Target, a VOC domain-containing protein from Hyphomicrobiales: MTLGNHKDAYLTFVQVKERYEGLTYHRCGVGLNHLAFRVEGRDAVDALRAFCLESGIALLYDDRHPFANGGDSHYALYVEDPDRIKVEFVAA

Starting nanobody (VHH): QVQLQESGGGLVQAGGSLRLSCAASGSLDNILMSGWYRQAPGKEREFVAAIYRGGSLRYADSVKGRFTISRDNAKNTVYLQMNSLKPEDTAVYYCAVLQFGPITTLYWGQGTQVTVSS

Modelled complex:
Amino acid sequence: MTLGNHKDAYLTFVQVKERYEGLTYHRCGVGLNHLAFRVEGRDAVDALRAFCLESGIALLYDDRHPFANGGDSHYALYVEDPDRIKVEFVAA
Amino acid sequence: QVQLQESGGGLVQAGGSLRLSCAASGSLDNILMSGWYRQAPGKEREFVAAIYRGGSLRYADSVKGRFTISRDNAKNTVYLQMNSLKPEDTAVYYCAVLQFGPITTLYWGQGTQVTVSS
């Protein structure tokens, strides 16, 4: 399954194959640091935070929420998905 | 705008089974996560199960081994198979979908009642 704009680019997410299950990914190493997704306004960020807490999704930097990074105009939620990929939801 | 509608709820005796379906009225491309949640009278809504884009599955401890979440991409539908039902599973069940797009959006369904009699 893909995430993309249907024309130019997409991301593919696949299940790790059994023979590669011993390899590790860490976001602070070389490679992908995180994914960021725009949401509609600060209320949507707040709703997603509640949704993630309800869903048992690990929050990152929550002691500095909603201005953990990027200054007082960057209203965002940071979470960790089941594969330990960092995901950001930022108010547009 | 996507609208979600749950179906398959109803009254069942303890030990029985139900399968819930969550169908969308719009396109459900680019799904980050689909999940099931439930709310019993007088209680807060709680997480039941989720399926993530990468294929990872998550379940609340109270339903592990009894409930199974799945997705049929061809039918654009998310399912919750509920086996070995107990009276404490009685609730309104909601599906939720988090969809990536120019603006990433969380959609909630309208809910379907599940009642498990002892």
């Amino acid at each position: 399954m893909t995430l993309g704009n249907h024309k130019d680019a997409y991301l593919t997410f696949v299940q790790v194959k059994e023979r590669y299950e011993g390899l590790t990914y860490h976001r602070c190493g070389v490679g992908l640091n995180h994914l960021a997704f725009r949401v509609e306004g600060r209320d949507a960020v707040d709703a997603l935070r509640a949704f993630c807490l309800e869903s048992g999704i690990a929050l990152l930097y929550d002691d500095r929420h909603p201005f953990a990074n990027g200054g007082d105009s960057h209203y965002a939620l940071y979470v960790e998905d089941p594969d330990r990929i960092k995901v950001e939801f930022v108010a547009a | 705008q996507v609208q979600l509608q749950e179906s398959g709820g109803g009254l069942v005796q303890a030990g029985g089974s139900l399968r819930l379906s969550c169908a969308a009225s719009g396109s459900l491309d680019n799904i980050l996560m689909s999940g099931w949640y439930r709310q019993a009278p007088g209680k807060e809504r709680e997480f039941v199960a989720a399926i993530y884009r990468g294929g990872s599955l998550r379940y609340a401890d109270s339903v592990k081994g009894r409930f199974t979440i799945s997705r049929d991409n061809a039918k654009n539908t998310v399912y919750l198979q509920m086996n070995s039902l107990k009276p404490e599973d009685t609730a309104v069940y909601y599906c939720a979908v988090l969809q990536f797009g120019p603006i990433t959006t969380l959609y909630w369904g309208q809910g379907t009642q599940v009642t498990v009699s002892s």

The site includes a target helix (L48, F51, E54, S55), strand residues such as L3, F13, F37 and R38, and loop residues such as I57 and P82. The nanobody meets the helix with framework residues and parts of CDR1 and CDR3, while CDR2 reaches toward P82 and the target's N-terminus.

All structures and binding effects here are inferred by computation, not observed in experiments. Numbering is sequential along each chain rather than by an antibody scheme. Mutations are always in the nanobody, and each candidate is built on the best design so far, the incumbent.

## Candidate 1: D29Q, R53A

D29 in CDR1 touches target H6. R53 in CDR2 lies across target M1, T2, L3 and F13, hydrogen bonding to the T2 backbone.

Carrying both mutations, the modelled complex appears more stable than the starting one, so this becomes the incumbent.

Q29 has no lasting contact, and A53 keeps only target L3 and F13. Fewer contacts don't explain a gain, though shedding a charged group near hydrophobic surface may help.

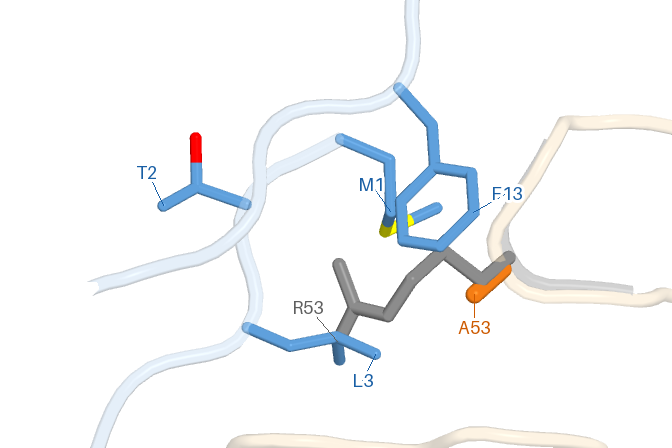
R53A beside target M1, T2, L3 and F13, with the old side chain gray, the new one orange and target residues blue. The close-ups each come from a single predicted structure, whose polar contacts are dashed; the discussion ignores those that don't recur across predictions.

## Candidate 2: Y52N, G54L, I103V

In CDR2, Y52 rests against target I57 and P82, and G54 grazes target F13. I103 in CDR3 lies along target R38, V39 and E40.

This sequence is predicted to bind much more loosely, and the incumbent stays.

V103 keeps the same partners and L54 reaches target F13, but N52 only brushes P82. Binder A53 and T104 also lose target F13 and F37, respectively. Removing the tyrosine ring is a plausible cost, though not isolated.

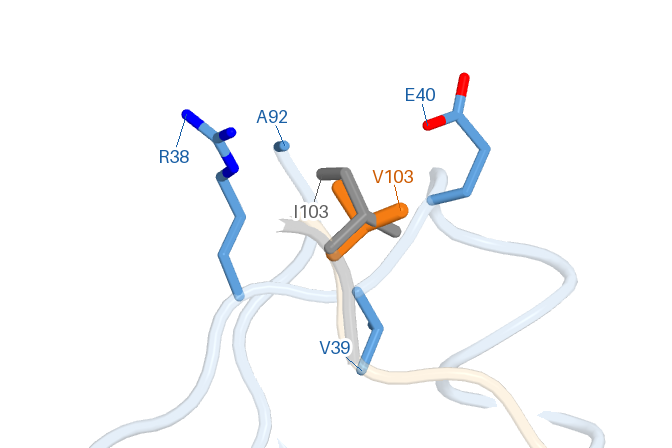
I103V with target R38, V39, E40 and A92.

## Candidate 3: N30G, R58D

N30 in CDR1 touches target L3 and G4 and hydrogen bonds to the G4 backbone. R58 in CDR2 leans on target P82.

In predicted binding, these mutations make the nanobody far inferior to the incumbent, so both are dropped.

The pose changes, and neither new residue holds a contact. Glycine removes a hydrogen-bonding side chain, while aspartate brings negative charge toward an acidic target loop. Either could be responsible.

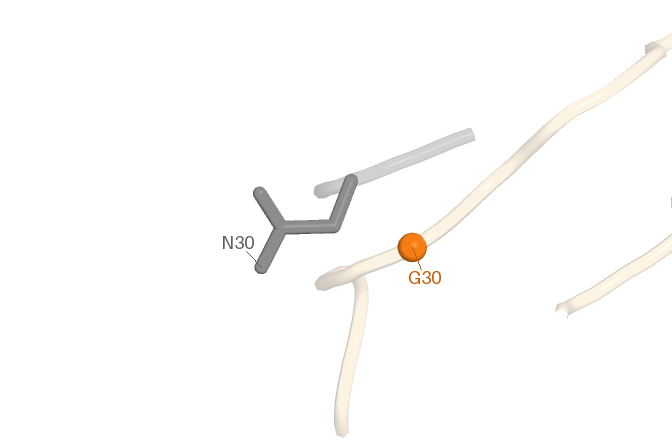
N30G, with the old binder overlaid on the new pose and no target residue near enough to draw.

## Candidate 4: M33Y, P102L

M33 in CDR1 sits against target F51 and I57. P102 in CDR3 skims target R38.

With these mutations, the modelled complex appears much less stable, and the incumbent remains.

The nanobody docks differently, with Y33 at target A47 and L102 at target F37. Proline restricts the backbone, so replacing it may reshape CDR3, but the two effects can't be separated here.

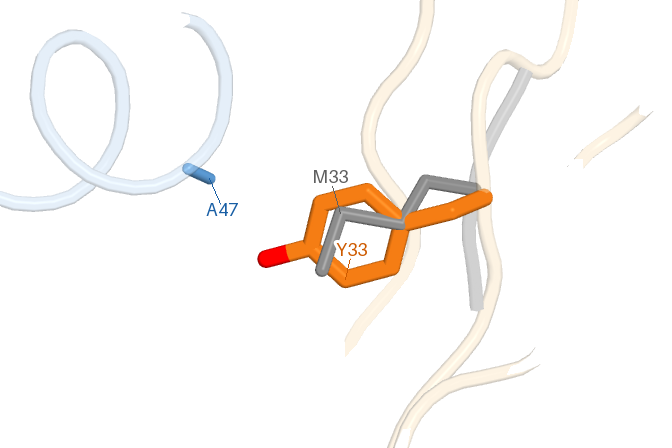
M33Y near target A47, with the old binder overlaid on the new pose.

## Candidate 5: M33F, L98I, F100I

M33 contacts target F51 and I57. In CDR3, L98 touches target L48 and F89, and F100 touches target G4 and F37.

The sequence containing all three is predicted to bind more tightly and becomes the incumbent.

F33 keeps methionine's partners, I98 meets target L48 and F51, and I100 retains target F37. Binder L32 also gains target F89. A rigid ring and branched aliphatic side chains probably fit this hydrophobic surface better, though the credit belongs to the set.

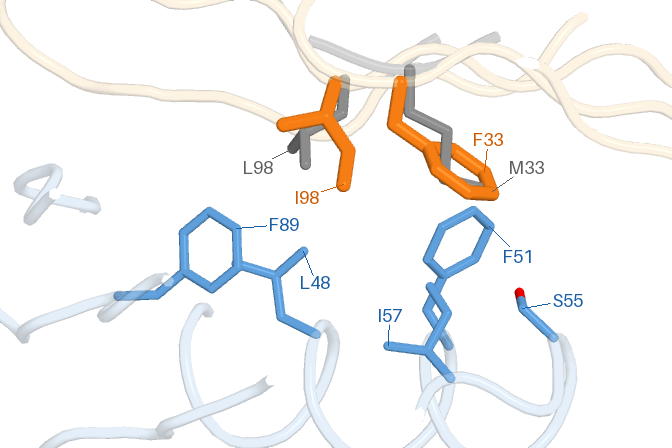
M33F and L98I among target L48, F51, S55, I57 and F89.

## Candidate 6: F33M, I98L, T104I

F33 contacts target F51 and I57, and I98 contacts target L48 and F51. T104 in CDR3 rests on target F37 and F89, its backbone hydrogen bonded to that of target R38.

For binding, the prediction puts this candidate far below the incumbent, which stays.

M33 keeps its partners, and I104 preserves the backbone bond while adding target V39. However, L98 loses target F51 and binder L106 loses target L48. Looser packing on the helix may contribute, as may losing the threonine hydroxyl.

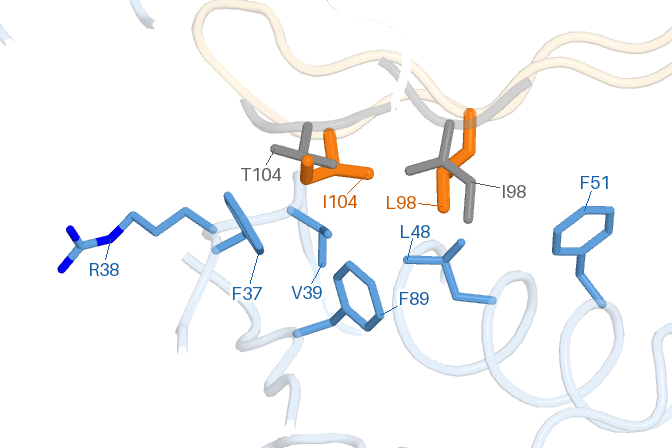
T104I and I98L with target F37, R38, V39, L48, F51 and F89.

## Candidate 7: A53G, I98Y

A53 touches target L3 and F13, while I98 fits against target L48 and F51.

Carrying this pair, the computed complex appears far less stable than the incumbent, and neither mutation is kept.

No reliable docking emerges, so there are no new contacts to read. Tyrosine may be too large for the space beside the helix, and glycine may make CDR2 too flexible.

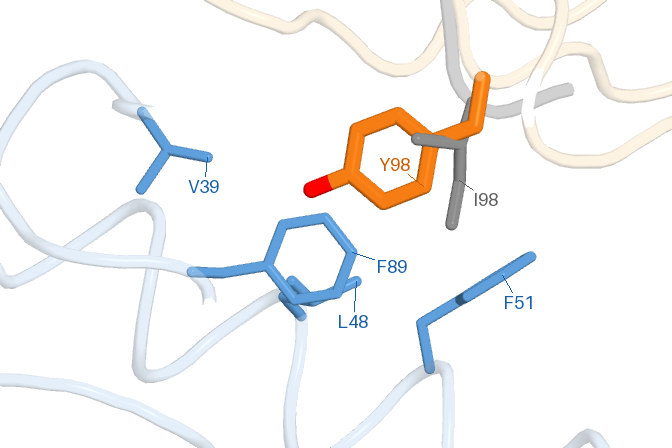
I98Y with target V39, L48, F51 and F89.

## Candidate 8: F33Y, L106I

F33 lies against target F51 and I57, and L106 in CDR3 against target L48 and F51.

This sequence is predicted to bind about as tightly as the incumbent, which keeps its place.

Both new residues retain their partners. Tyrosine is evidently tolerated at 33 in this background, which points suspicion toward P102L in candidate 4, although the surrounding residues differ.

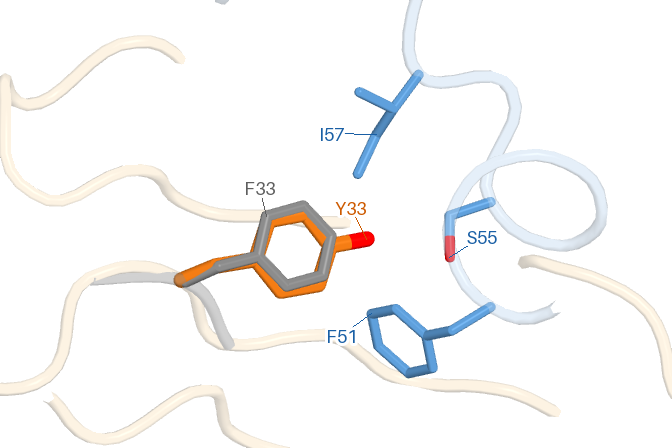
F33Y beside target F51, S55 and I57.

## Candidate 9: Q29S, T104Y

Q29 has no persistent target partner. T104 touches target F37 and F89 and pairs with the target R38 backbone.

These mutations are expected to make the nanobody a far poorer binder, so the incumbent stands.

The model finds no trustworthy arrangement. Since Q29 contributes no contact, T104Y is the likelier cause, perhaps because a ring sits awkwardly where the backbones pair.

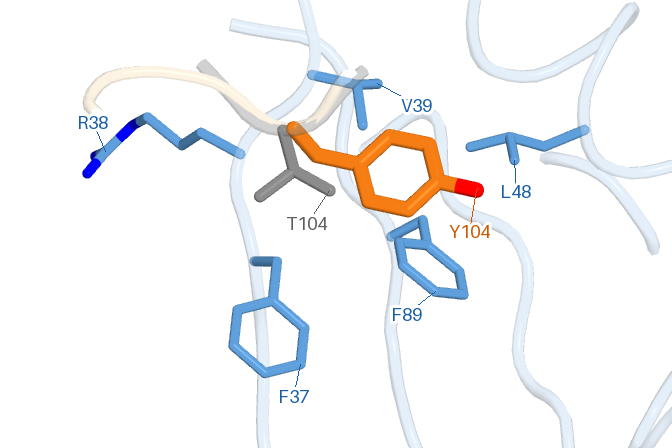
T104Y with target F37, R38, V39, L48 and F89.

## Candidate 10: G54A, A96K

G54 makes slight contact with target F13. A96, at the base of CDR3, sits against target F51.

With both mutations, the predicted complex appears much less stable, and the incumbent is retained.

The placement is too uncertain to assign contacts. A long, charged lysine would be hard to bury against target F51, making A96K the more plausible cause.

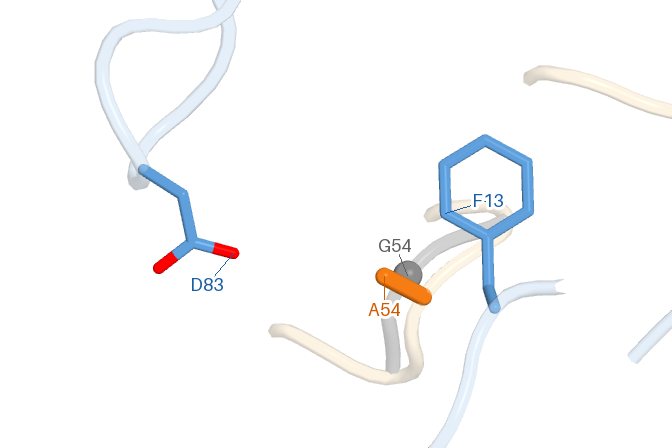
G54A near target F13 and D83, with the variant overlaid on the earlier pose.

## Candidate 11: N30L, L32W, T104W

N30 touches target L3 and hydrogen bonds to the target G4 backbone. L32 in CDR1 and T104 both contact target F37 and F89, and T104 pairs with the target R38 backbone.

The sequence containing these is predicted to bind far more loosely and is discarded.

L30 loses the hydrogen bond. W32 shifts to target I57, V79 and V87, while W104 keeps threonine's contacts and adds V87. Binder L106 loses target L48. The large rings may crowd each other, so reaching more surface need not mean fitting better.

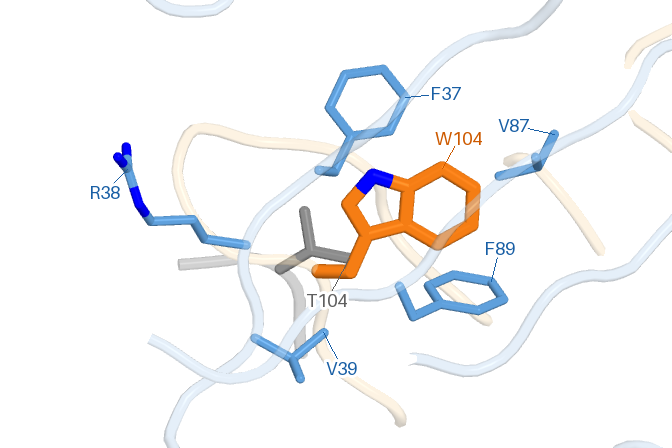
T104W with target F37, R38, V39, V87 and F89.

## Candidate 12: N30S, L32M, F33V

All three positions are in CDR1. N30 contacts target L3 and the G4 backbone, L32 meets target F37 and F89, and F33 meets target F51 and I57.

In computed binding, this candidate is inferior to the incumbent, so nothing carries forward.

S30 preserves the hydrogen bond and M32 keeps leucine's partners, but V33 only grazes target F51. Valine is probably too short to fill the ring's space.

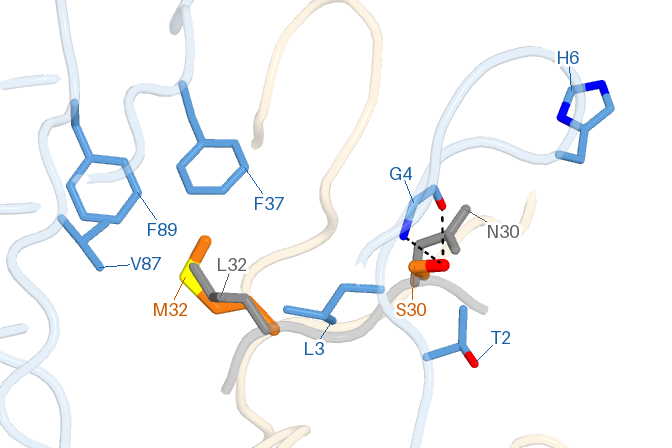
N30S and L32M with target L3, G4, H6, F37 and F89.

## Candidate 13: A53V, I103P

A53 touches target L3 and F13, and I103 runs along target R38, V39 and E40.

Carrying these mutations, the modelled complex appears about as stable as the incumbent, which stays.

V53 has the same partners, while P103 keeps target V39 and E40. Both positions seem to have some latitude, and proline may suit the existing shape of CDR3.

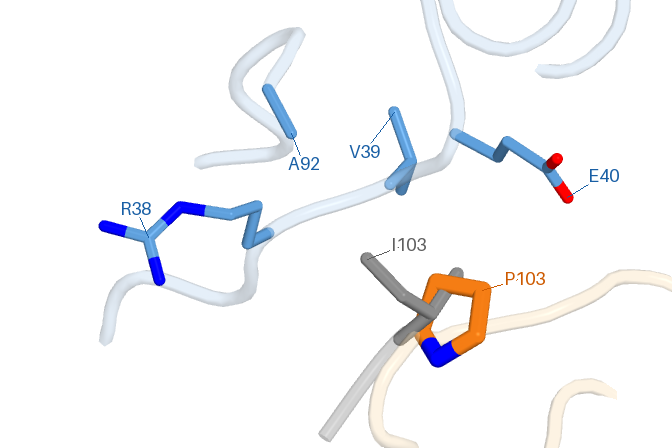
I103P beside target R38, V39, E40 and A92.

## Candidate 14: L32V, S56R, I98R

L32 contacts target F37 and F89, S56 in CDR2 touches target P82, and I98 contacts target L48 and F51.

This sequence is predicted to bind much more loosely, leaving the incumbent in place.

No dependable complex is modelled. Arginine at 98 would push a charge into hydrophobic surface, a likely penalty, though the other mutations may contribute.

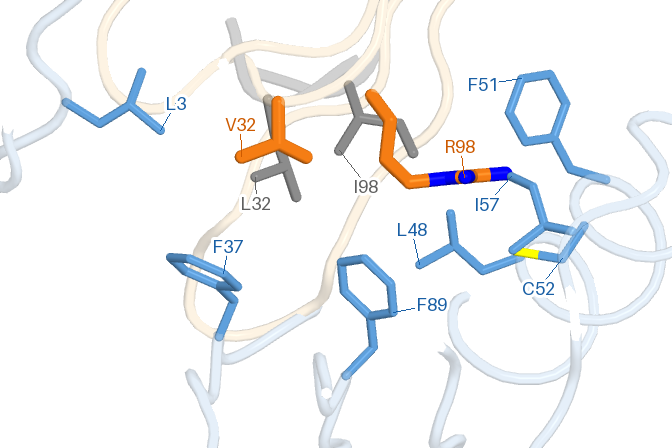
I98R and L32V near target F37, L48, F51, I57 and F89, with the variant overlaid on the earlier pose.

## Candidate 15: A53W, G54A

A53 rests on target L3 and F13, and its neighbour G54 just brushes F13.

In predicted binding, these mutations make the nanobody superior to the incumbent, and both are carried forward.

W53 reaches a different patch, target V79, E80, D81, I85 and V87, and hydrogen bonds to the I85 backbone. A54 takes over the contact with target F13. An indole offers both a broad hydrophobic face and a hydrogen-bond donor, which probably suits this patch, though the mutations aren't tested singly. The tolerance of G54A here also supports blaming A96K in candidate 10.

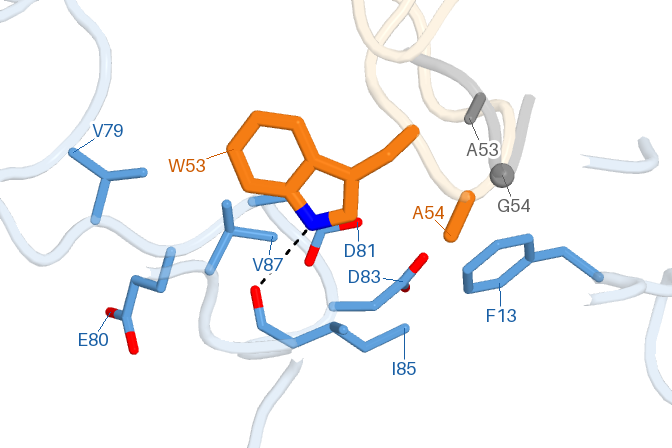
A53W and G54A with target F13, V79, E80, D81, I85 and V87.

## Candidate 16: F33L, T104N

F33 spans target F51 and I57. T104 contacts target F37 and F89 and pairs with the target R38 backbone.

With this pair, the computed complex appears far less stable, and the incumbent holds.

L33 keeps only target F51, and N104 has no sustained contact, even through its backbone. Asparagine favors strand geometry less than threonine does, which may undo the pairing, while leucine covers less surface than the ring.

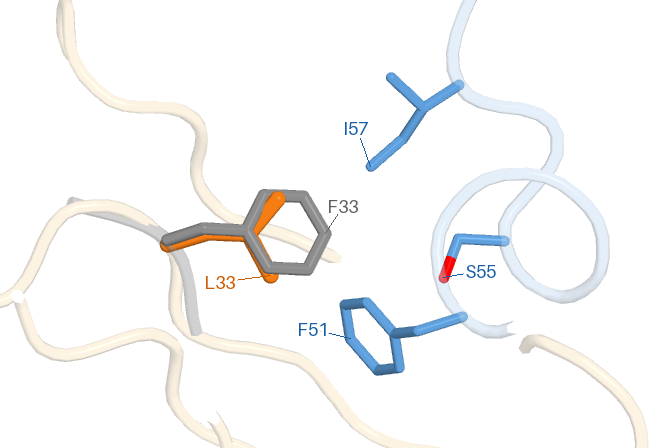
F33L with target F51, S55 and I57.

## Candidate 17: N30L, Y52L, W53L

N30 hydrogen bonds to the target G4 backbone, and Y52 touches target I57, D81 and P82. W53 covers the target's V79 to D81 stretch, I85 and V87, bonding to the I85 backbone.

The sequence containing these leucines is predicted to bind more loosely and is not kept.

L30 touches target G4 and N5, L52 retains only P82, and L53 meets F13, D81 and I85. Both hydrogen bonds vanish, as does one from binder S56 to target D83. Leucine presumably can't replace the polar groups or the broad rings.

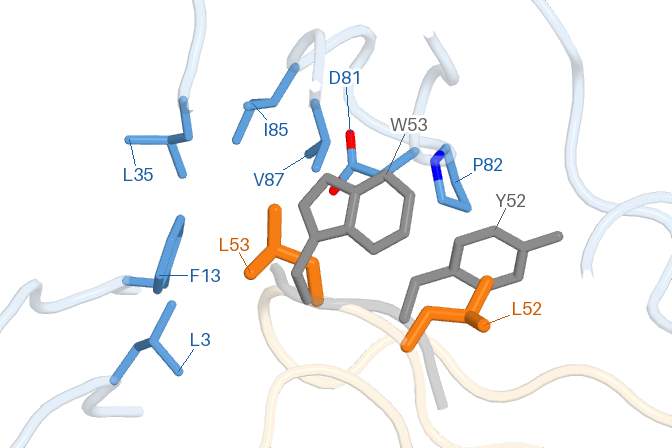
W53L and Y52L with target F13, D81, P82, I85 and V87.

## What the predictions favor

The best design is candidate 15, predicted to bind far better than the start. It carries D29Q, M33F, R53W, G54A, L98I and F100I.

Final sequence: QVQLQESGGGLVQAGGSLRLSCAASGSLQNILFSGWYRQAPGKEREFVAAIYWAGSLRYADSVKGRFTISRDNAKNTVYLQMNSLKPEDTAVYYCAVIQIGPITTLYWGQGTQVTVSS

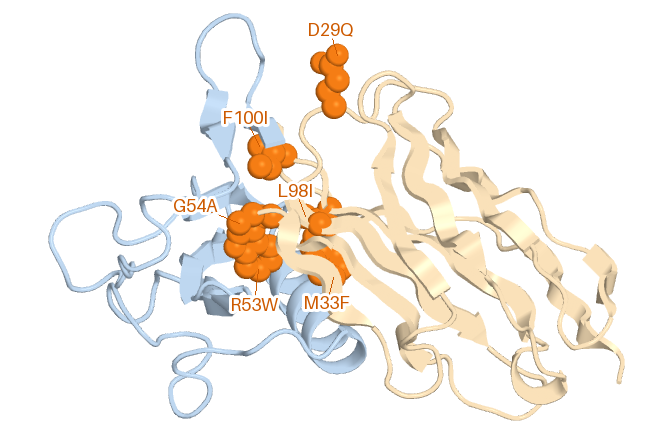
The final complex, with the target pale blue, the binder pale orange and the side chains that differ from the start as orange spheres.

The predictions favor a closely fitted hydrophobic core. Against target L48, F51 and I57, that means an aromatic ring at binder 33, alanine at 96, isoleucine at 98 and leucine or isoleucine at 106. Binder L32 and I100 cover the surface around target F37. Framework Y37, R45, F47 and W108 also meet the helix, with Y37 hydrogen bonding to target S55 and R45 forming a salt bridge to target E54, but these positions are never varied.

Around that core, the models favor a hydrogen-bonding side chain at binder 30 for the target G4 backbone, tyrosine at 52 by target P82, and tryptophan at 53 with alanine at 54 for the patch around target I85 and F13. T104 is worth preserving beside target R38, since every candidate replacing it fares far worse in prediction. Binder 103 looks more forgiving.

The changes to avoid appear to be charges at binder 96 or 98, large rings at 32, 98 or 104, and smaller aliphatic residues at 33. Because every candidate combines mutations, these single-position preferences remain inferences.